# Editing a nanobody against a DUF3997 protein

Target, a DUF3997 domain-containing protein from Bacteroidota: MDKIVVMKTIKFYVSTSLLIALILQSCSSDYTKNLGNGYFYRFEASDLRDIHSENANGGEIPADVVSYDFDDDFIIAKQKPKLPQDPLYDKDYKYNRGDKEFYYWLIVKNENLVLGPLSLEEFNNQKIKYKIPNSLTLK

Starting nanobody, numbered sequentially like the target: QVQLQESGGGLVQAGGSLRLSCAVSGITRPLVYDYWYRQAPGKQRELVAIIRFNGKKNYADSAKGRFTISRDNTKNTVYLQMDNLKPEDTAVYYCNAVNPDSSYWGQGTQVTVSS

Predicted structure:
Amino acid sequence: MDKIVVMKTIKFYVSTSLLIALILQSCSSDYTKNLGNGYFYRFEASDLRDIHSENANGGEIPADVVSYDFDDDFIIAKQKPKLPQDPLYDKDYKYNRGDKEFYYWLIVKNENLVLGPLSLEEFNNQKIKYKIPNSLTLK
Amino acid sequence: QVQLQESGGGLVQAGGSLRLSCAVSGITRPLVYDYWYRQAPGKQRELVAIIRFNGKKNYADSAKGRFTISRDNTKNTVYLQMDNLKPEDTAVYYCNAVNPDSSYWGQGTQVTVSS
């Protein structure tokens, strides 16, 4: 067998194996973060970031969650709408200031109360009402 | 450790059908969502179908009316029944399962639809 043919065959197998490995690594970068009381943050490697509940009476915060914070009682989040909406969500979320603006969300975990999408002013008012600790911040 | 194993892919002529399976093992915390995604060469990964733990299902527009997701709780297996297949459905199909502790992925199964 010609040395050139053998070398081409070896290069082909190495290149093919490398491509398969790269595909598998891309899929492994997705993760979740436990936020307590059945709530969790979901990260898909691109720009799909949202918050979900494992409980039937829990709620969700739709993508794209650009910042969040949480403690034992509360979750707060800043969201820029990602459209078209993920088919996972059953609600048809409405954004009265359009999809280029930020919206704010508050979850009171022990009540399964999900408030949003809120303006910054509405969000600040809800934080006072529910006594959200100053230690919870959004970037 | 949780493992997802896809099977049922292959070569099929346009208009044909395939049934994909995703066998899930090693779970200690119930899964919240089970997904089918697909990725064609040079394209971004796209969602195909979702089934929630309560049996509720959702589909991408490209799959509605042709694909059906289902779950057999006794076998811990999620299925994707694909009918009226088109060449545009050619992709690697991935099973994904999610709970609050982690997101779990299978290795994928190739589906090729010839004209």
């Amino acid at each position: 067998m010609d040395k050139i043919v053998v070398m081409k065959t070896i290069k082909f197998y190495v290149s093919t194996s490398l491509l398969i490995a790269l595909i598998l690594q891309s899929c492994s970068s997705d993760y979740t973060k436990n936020l307590g009381n059945g709530y969790f943050y979901r990260f898909e490697a691109s720009d799909l970031r949202d918050i979900h509940s494992e409980n039937a009476n829990g709620g969700e915060i739709p993508a794209d969650v650009v910042s969040y914070d949480f403690d034992d009682d509360f979750i707060i989040a800043k969201q820029k709408p990602k459209l078209p909406q993920d088919p996972l969500y059953d609600k048809d979320y409405k954004y009265n200031r359009g999809d280029k603006e930020f919206y704010y969300w508050l979850i009171v975990k022990n009540e399964n109360l999900v408030l949003g999408p809120l303006s910054l002013e509405e969000f600040n008012n809800q934080k006072i009402k529910y006594k959200i600790p100053n230690s919870l911040t959004l970037k | 450790q949780v493992q997802l194993q896809e099977s049922g892919g292959g070569l099929v002529q346009a208009g044909g059908s395939l049934r994909l399976s995703c066998a899930v093992s090693g779970i200690t915390r119930p899964l919240v969502y089970d997904y089918w995604y697909r990725q064609a060469p040079g394209k971004q990964r796209e969602l195909v179908a979702i089934i929630r733990f309560n049996g509720k299902k959702n589909y991408a527009d490209s799959a509605k009316g042709r694909f059906t997701i289902s779950r057999d709780n006794t076998k811990n297996t999620v299925y994707l029944q694909m009918d009226n297949l088109k060449p545009e459905d050619t992709a690697v199909y991935y099973c994904n399962a999610v709970n609050p502790d982690s997101s779990y992925w299978g290795q994928g199964t190739q589906v090729t639809v010839s004209s």

Every structure and binding outcome here came from computation rather than experiment.

## Round 1: R to K at position 29, I to Y at 50, P to D at 100

The binder's R29 (CDR1) formed a salt bridge with target E54, and I50 (CDR2) lay against target L88. Its P100 (CDR3) touched target F40 and E54 and made a backbone hydrogen bond to target T32.

Against the parent, the best design so far, predicted binding was judged far worse. No reliable pose emerged, leaving the cause unknown.

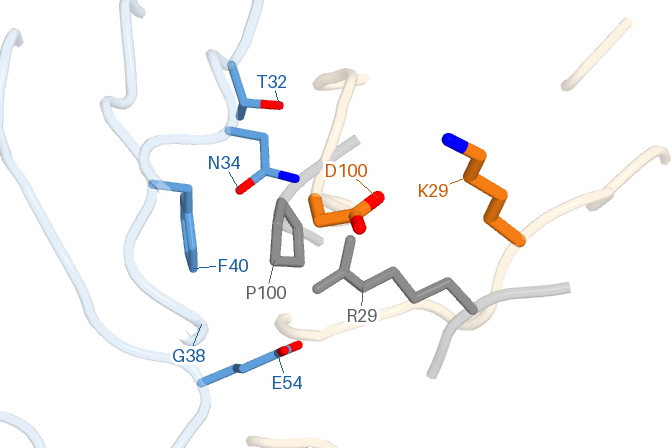
The P to D edit at position 100 and R to K at 29, near target T32, F40 and E54, with old side chains gray, new ones orange and target residues blue. Here and below, any dashes link polar atoms that lie close in one sampled model; a bond that most other predictions lack is treated as absent in the text.

## Round 2: Y to V at position 35, K to S at 56, P to Q at 100

The binder's Y35 (CDR1) hydrogen-bonded to target R42, K56 (CDR2) paired with target D90, and P100 met target T32, F40 and E54.

Owing to these edits, the predicted complex weakened, and the parent stayed. The pose was again uncertain. Both variants lacking P100 had lost a rigid, nonpolar ring, a possible shared cause.

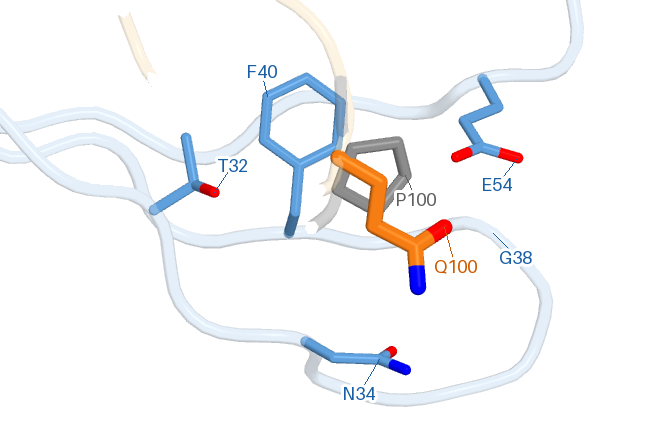
P to Q at position 100, near target T32, F40 and E54.

## Round 3: F to K at position 53, S to I at 103

The binder's F53 (CDR2) rested on target E54, and S103 (CDR3) on target D30 and Y31.

With these edits, the binder was predicted to hold the target more firmly, and it became the parent. K53 only grazed target E54, while I103 extended its contacts to target T32 and R42. Broader packing, or a positive charge near the glutamate, may have helped.

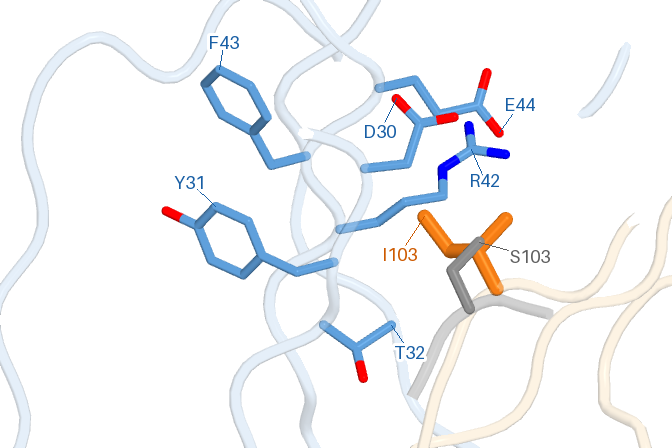
S to I at position 103, near target D30, Y31, T32 and R42.

## Round 4: Y to F at position 35, K to F at 56, D to P at 101

The binder's Y35 bonded to target R42, K56 to target D90, and the backbone of D101 (CDR3) to target T32.

The predicted consequence was greatly weakened binding, so the parent remained. F35 lacked the bonding hydroxyl, and F56 traded a salt bridge for packing on target Y89 and D90. The pose shifted, and although P101 still bonded to target T32, its neighbors P100 and S102 did not. Proline may have distorted the loop.

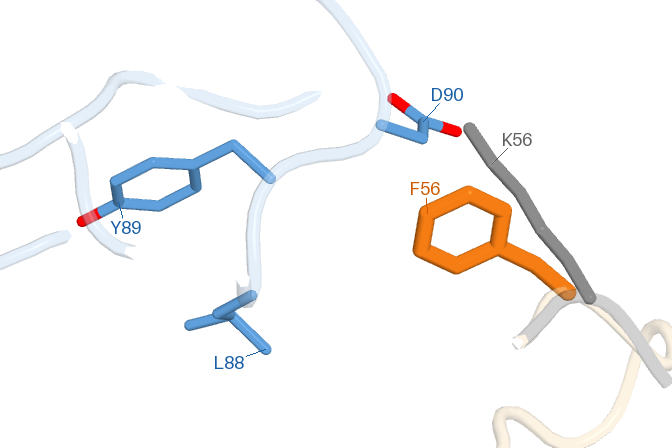
K to F at position 56, near target Y89 and D90, with the old binder overlaid on the new pose.

## Round 5: R to Y at position 29, S to K at 102

The binder's R29 paired with target E54, and the backbone of S102 (CDR3) bonded to target T32.

Upon editing, the complex was predicted to form less readily, and the parent was kept. K102 retained the backbone bond, but uncharged Y29 found no lasting contact. Losing the salt bridge may have contributed.

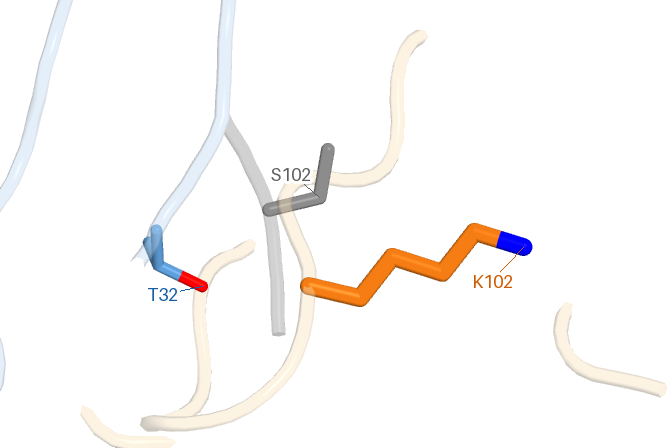
S to K at position 102, beside target T32.

## Round 6: R to L at position 29, K to I at 56

The binder's R29 and K56 formed salt bridges with target E54 and D90, respectively.

This variant's predicted binding was judged worse, and it was dropped. L29 had no stable partner, and I56 scarcely reached target D90. Aliphatic side chains probably offered these carboxylates little in place of charge.

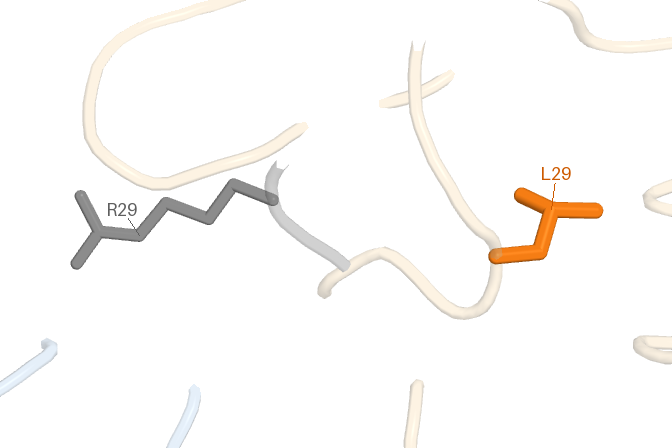
R to L at position 29, with the old binder overlaid on the new pose and no target residue close enough to draw.

## Round 7: V to T at position 32, Y to M at 35, I to L at 50

The binder's V32 (CDR1) sat against target F40 and E54, Y35 bonded to target R42, and I50 touched target P87 and L88.

Owing to these edits, the modelled complex strengthened, giving a new parent. T32 kept valine's contacts, M35 hardly met target R42, and L50 retained target L88, which binder L47 now also touched. Flexible methionine may have eased the fit, though no edit was tested alone.

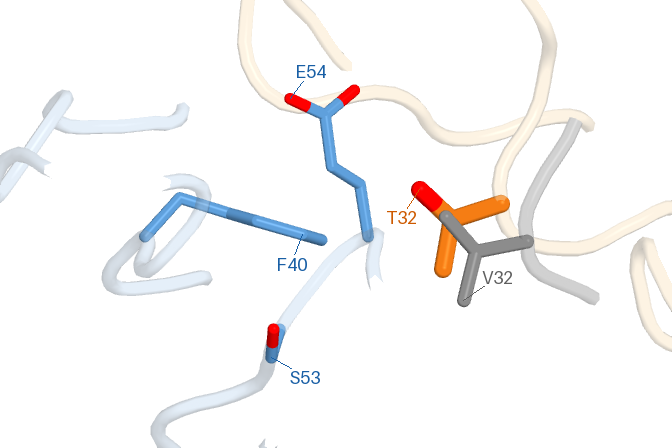
V to T at position 32, near target F40, S53 and E54.

## Round 8: M to Y at position 35, D to Y at 101

The binder's M35 brushed target R42, and D101 made a backbone bond to target T32.

With these edits, the binder was predicted to grip far less firmly, and the parent stood. Y35 regained its bond to target R42, but Y101 lay against target N34 without the backbone bond. Binder R29 also lost its salt bridge. The bulky ring at 101 may have displaced the loop.

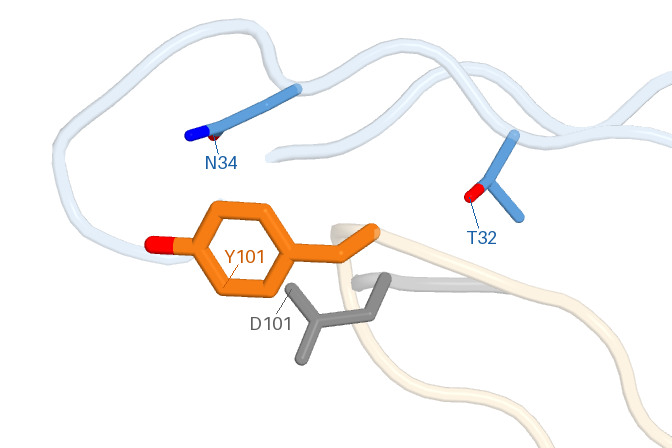
D to Y at position 101, near target T32 and N34.

## Round 9: Y to Q at position 33, N to Y at 58

The binder's Y33 (CDR1) touched target H52 and L88, hydrogen-bonding to the histidine. Its N58 (CDR2) bonded to the backbone of target P87.

The computed consequence was much weaker binding, leaving the parent in place. Q33 bonded to target L88's backbone but abandoned H52, and Y58 merely leaned on target P87. Glutamine probably could not replace a ring spanning two target residues.

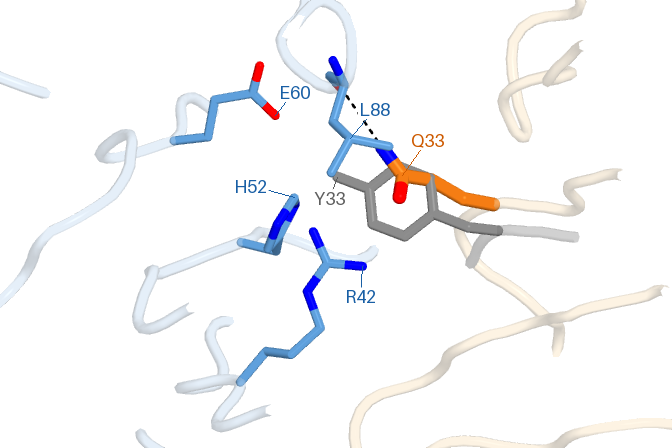
Y to Q at position 33, near target H52 and L88.

## Round 10: N to R at position 99, D to F at 101

The binder's N99 (CDR3) lightly touched target T32 and F40, and D101's backbone bonded to target T32.

Upon these edits, the complex was expected to form far less readily, so neither was kept. No dependable pose was available to explain this, although large side chains may have crowded the loop.

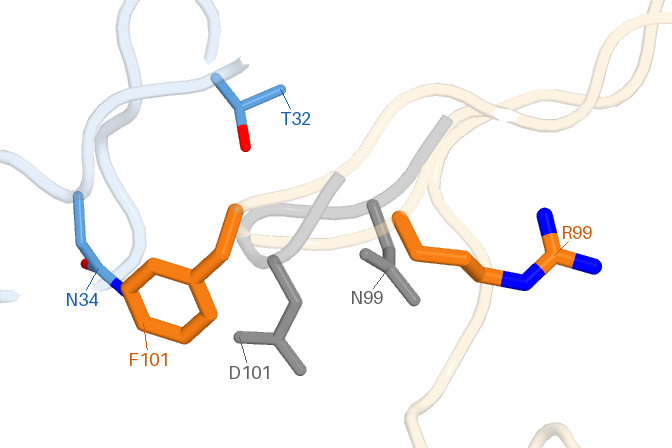
D to F at position 101 and N to R at 99, near target T32 and N34, overlaid on the earlier design's pose.

## Round 11: N to D at position 54, N to R at 58, N to T at 99

The binder's N54 (CDR2) had no consistent contact, N58 bonded to target P87's backbone, and N99 skimmed target T32 and F40.

Predicted binding was judged about equivalent, and the parent was retained. D54 grazed target A56, R58 bonded to the backbones of target P87 and Y89, and T99's backbone bonded to target T32. These gains may have offset losses elsewhere, including binder R29's salt bridge.

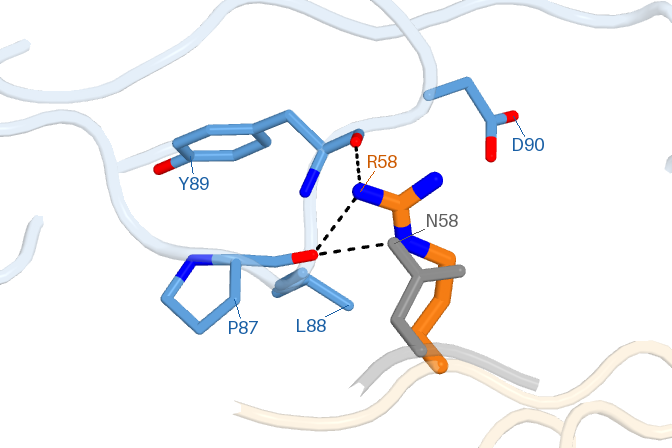
N to R at position 58, near target P87 and Y89.

## Round 12: M to Y at position 35, I to R at 103

The binder's M35 was in slight contact with target R42, while I103 lay across target D30, Y31, T32 and R42.

Owing to this pair, the predicted complex weakened sharply, and the parent stayed. Y35 again bonded to target R42. R103 gained a salt bridge with target E44 but lost packing and brought its charge near target R42, probably causing repulsion.

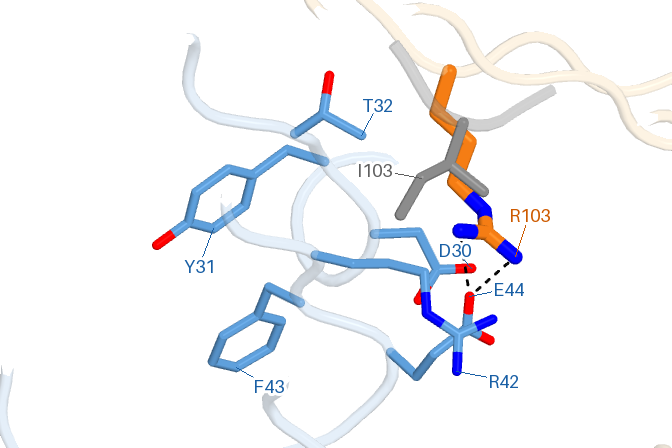
I to R at position 103, near target D30, R42 and E44.

## Round 13: S to R at position 102, I to P at 103

The binder's S102 bonded through its backbone to target T32, and I103 covered target D30, Y31, T32 and R42.

With these edits, the modelled binder held the target less firmly and was set aside. R102 kept the backbone bond, and P103 kept every partner except target R42. Such modest contact changes did not explain the decline.

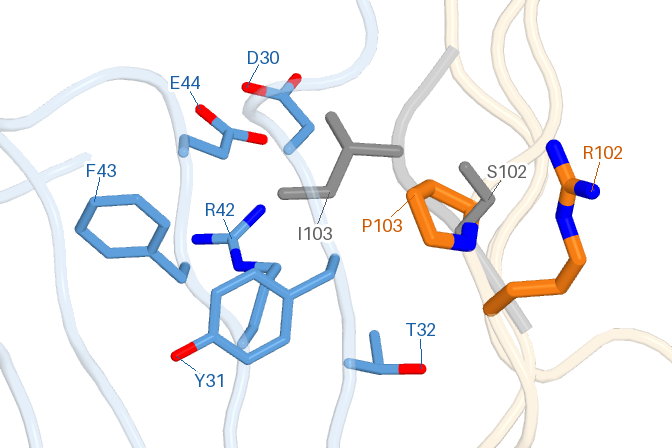
I to P at position 103 and S to R at 102, near target D30, Y31, T32 and R42.

## Round 14: Y to R at position 33, L to N at 50

The binder's Y33 engaged target H52 and L88, and L50 also rested on L88.

The predicted consequence was weakened binding, so the parent remained. N50 still touched target L88. R33 kept target H52 and added a salt bridge with target E60, but exchanged packing on L88 for a bond to its backbone. The new polar contacts perhaps could not repay the loss of the ring.

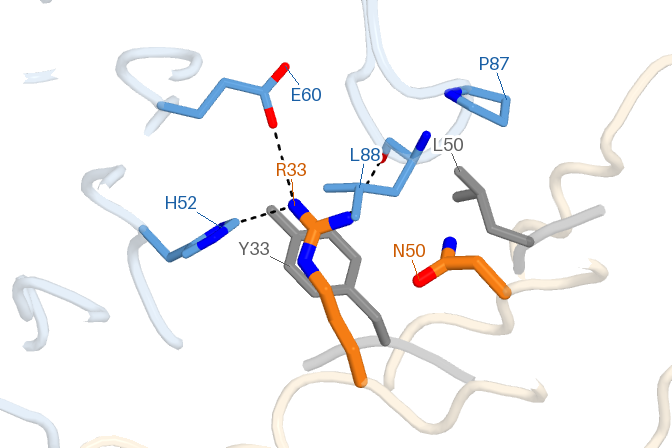
Y to R at position 33 and L to N at 50, near target H52, E60 and L88.

## Round 15: L to S at position 50, I to T at 103

The binder's L50 pressed on target L88, and I103 on target D30, Y31, T32 and R42.

Upon these edits, the complex was predicted to form more readily, and the variant became the parent. S50 scarcely touched target L88, and T103 kept only target D30 and Y31. However, binder M35 now reached target L88, and framework Y37 bonded to target R42 and E44. Smaller side chains may have let these neighbors settle in.

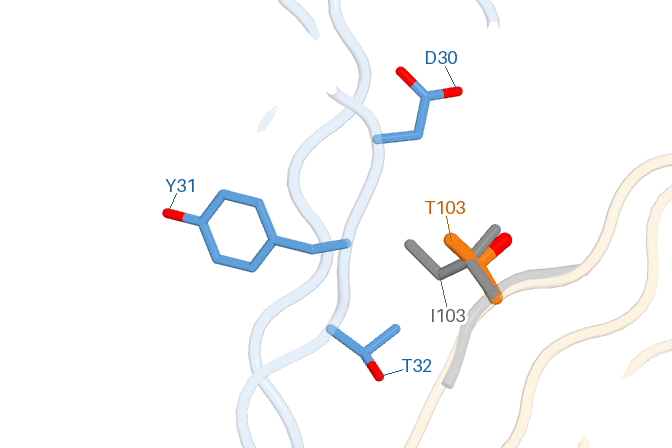
I to T at position 103, near target D30, Y31 and T32, with the old binder overlaid on the new pose.

## Round 16: Y to R at position 33, N to G at 58

The binder's Y33 met target H52 and L88, while N58 touched L88 and hydrogen-bonded to target D90.

Predicted binding was judged worse than the parent's, and both edits were discarded. R33 again paired with target E60, while G58 only grazed target P87. The pose moved, breaking binder Y37's bonds. Reduced packing on target L88 from positions 33, 35 and 58 probably contributed.

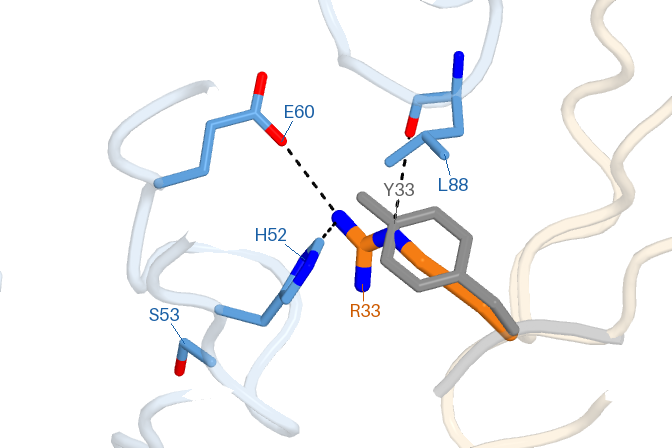
Y to R at position 33, near target H52, E60 and L88, with the old binder overlaid on the new pose.

## The resulting design

The best design came from round 15 and carried T32, M35, S50, K53 and T103. Its interface was modelled with confidence, and its predicted binding was far better than the starting nanobody's.

Final sequence: QVQLQESGGGLVQAGGSLRLSCAVSGITRPLTYDMWYRQAPGKQRELVASIRKNGKKNYADSAKGRFTISRDNTKNTVYLQMDNLKPEDTAVYYCNAVNPDSTYWGQGTQVTVSS

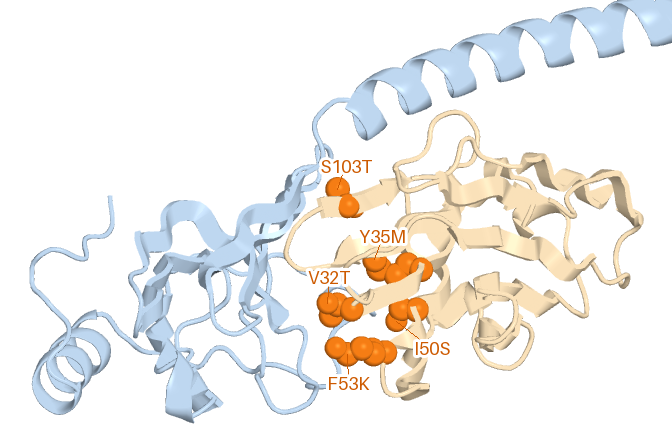
The final complex, with the target pale blue, the binder pale orange and side chains differing from the start as orange spheres.

## What the target wants from a binder

Because edits always came in groups, each preference was an inference. The predictions favored a CDR3 whose backbone, from 99 to 102, hydrogen-bonded to target T32. That loop did best with proline at 100 against target F40, aspartate at 101 near target N34, and small, uncharged residues at 102 and 103.

Around target L88, they favored binder tyrosine at 33, also bonding to target H52, along with methionine at 35, leucine at 47 and a small serine at 50. Binder position 58 suited a polar side chain able to hydrogen-bond. Positive binder residues at 29, 45 and 56 matched target E54, D30 and D90, while binder Y37 served target R42 and E44.

The predictions disfavored replacing the binder's Y33 or P100, removing the charge at 29 or 56, and placing rings at 101, long basic side chains at 102, or arginine at 103 beside target R42.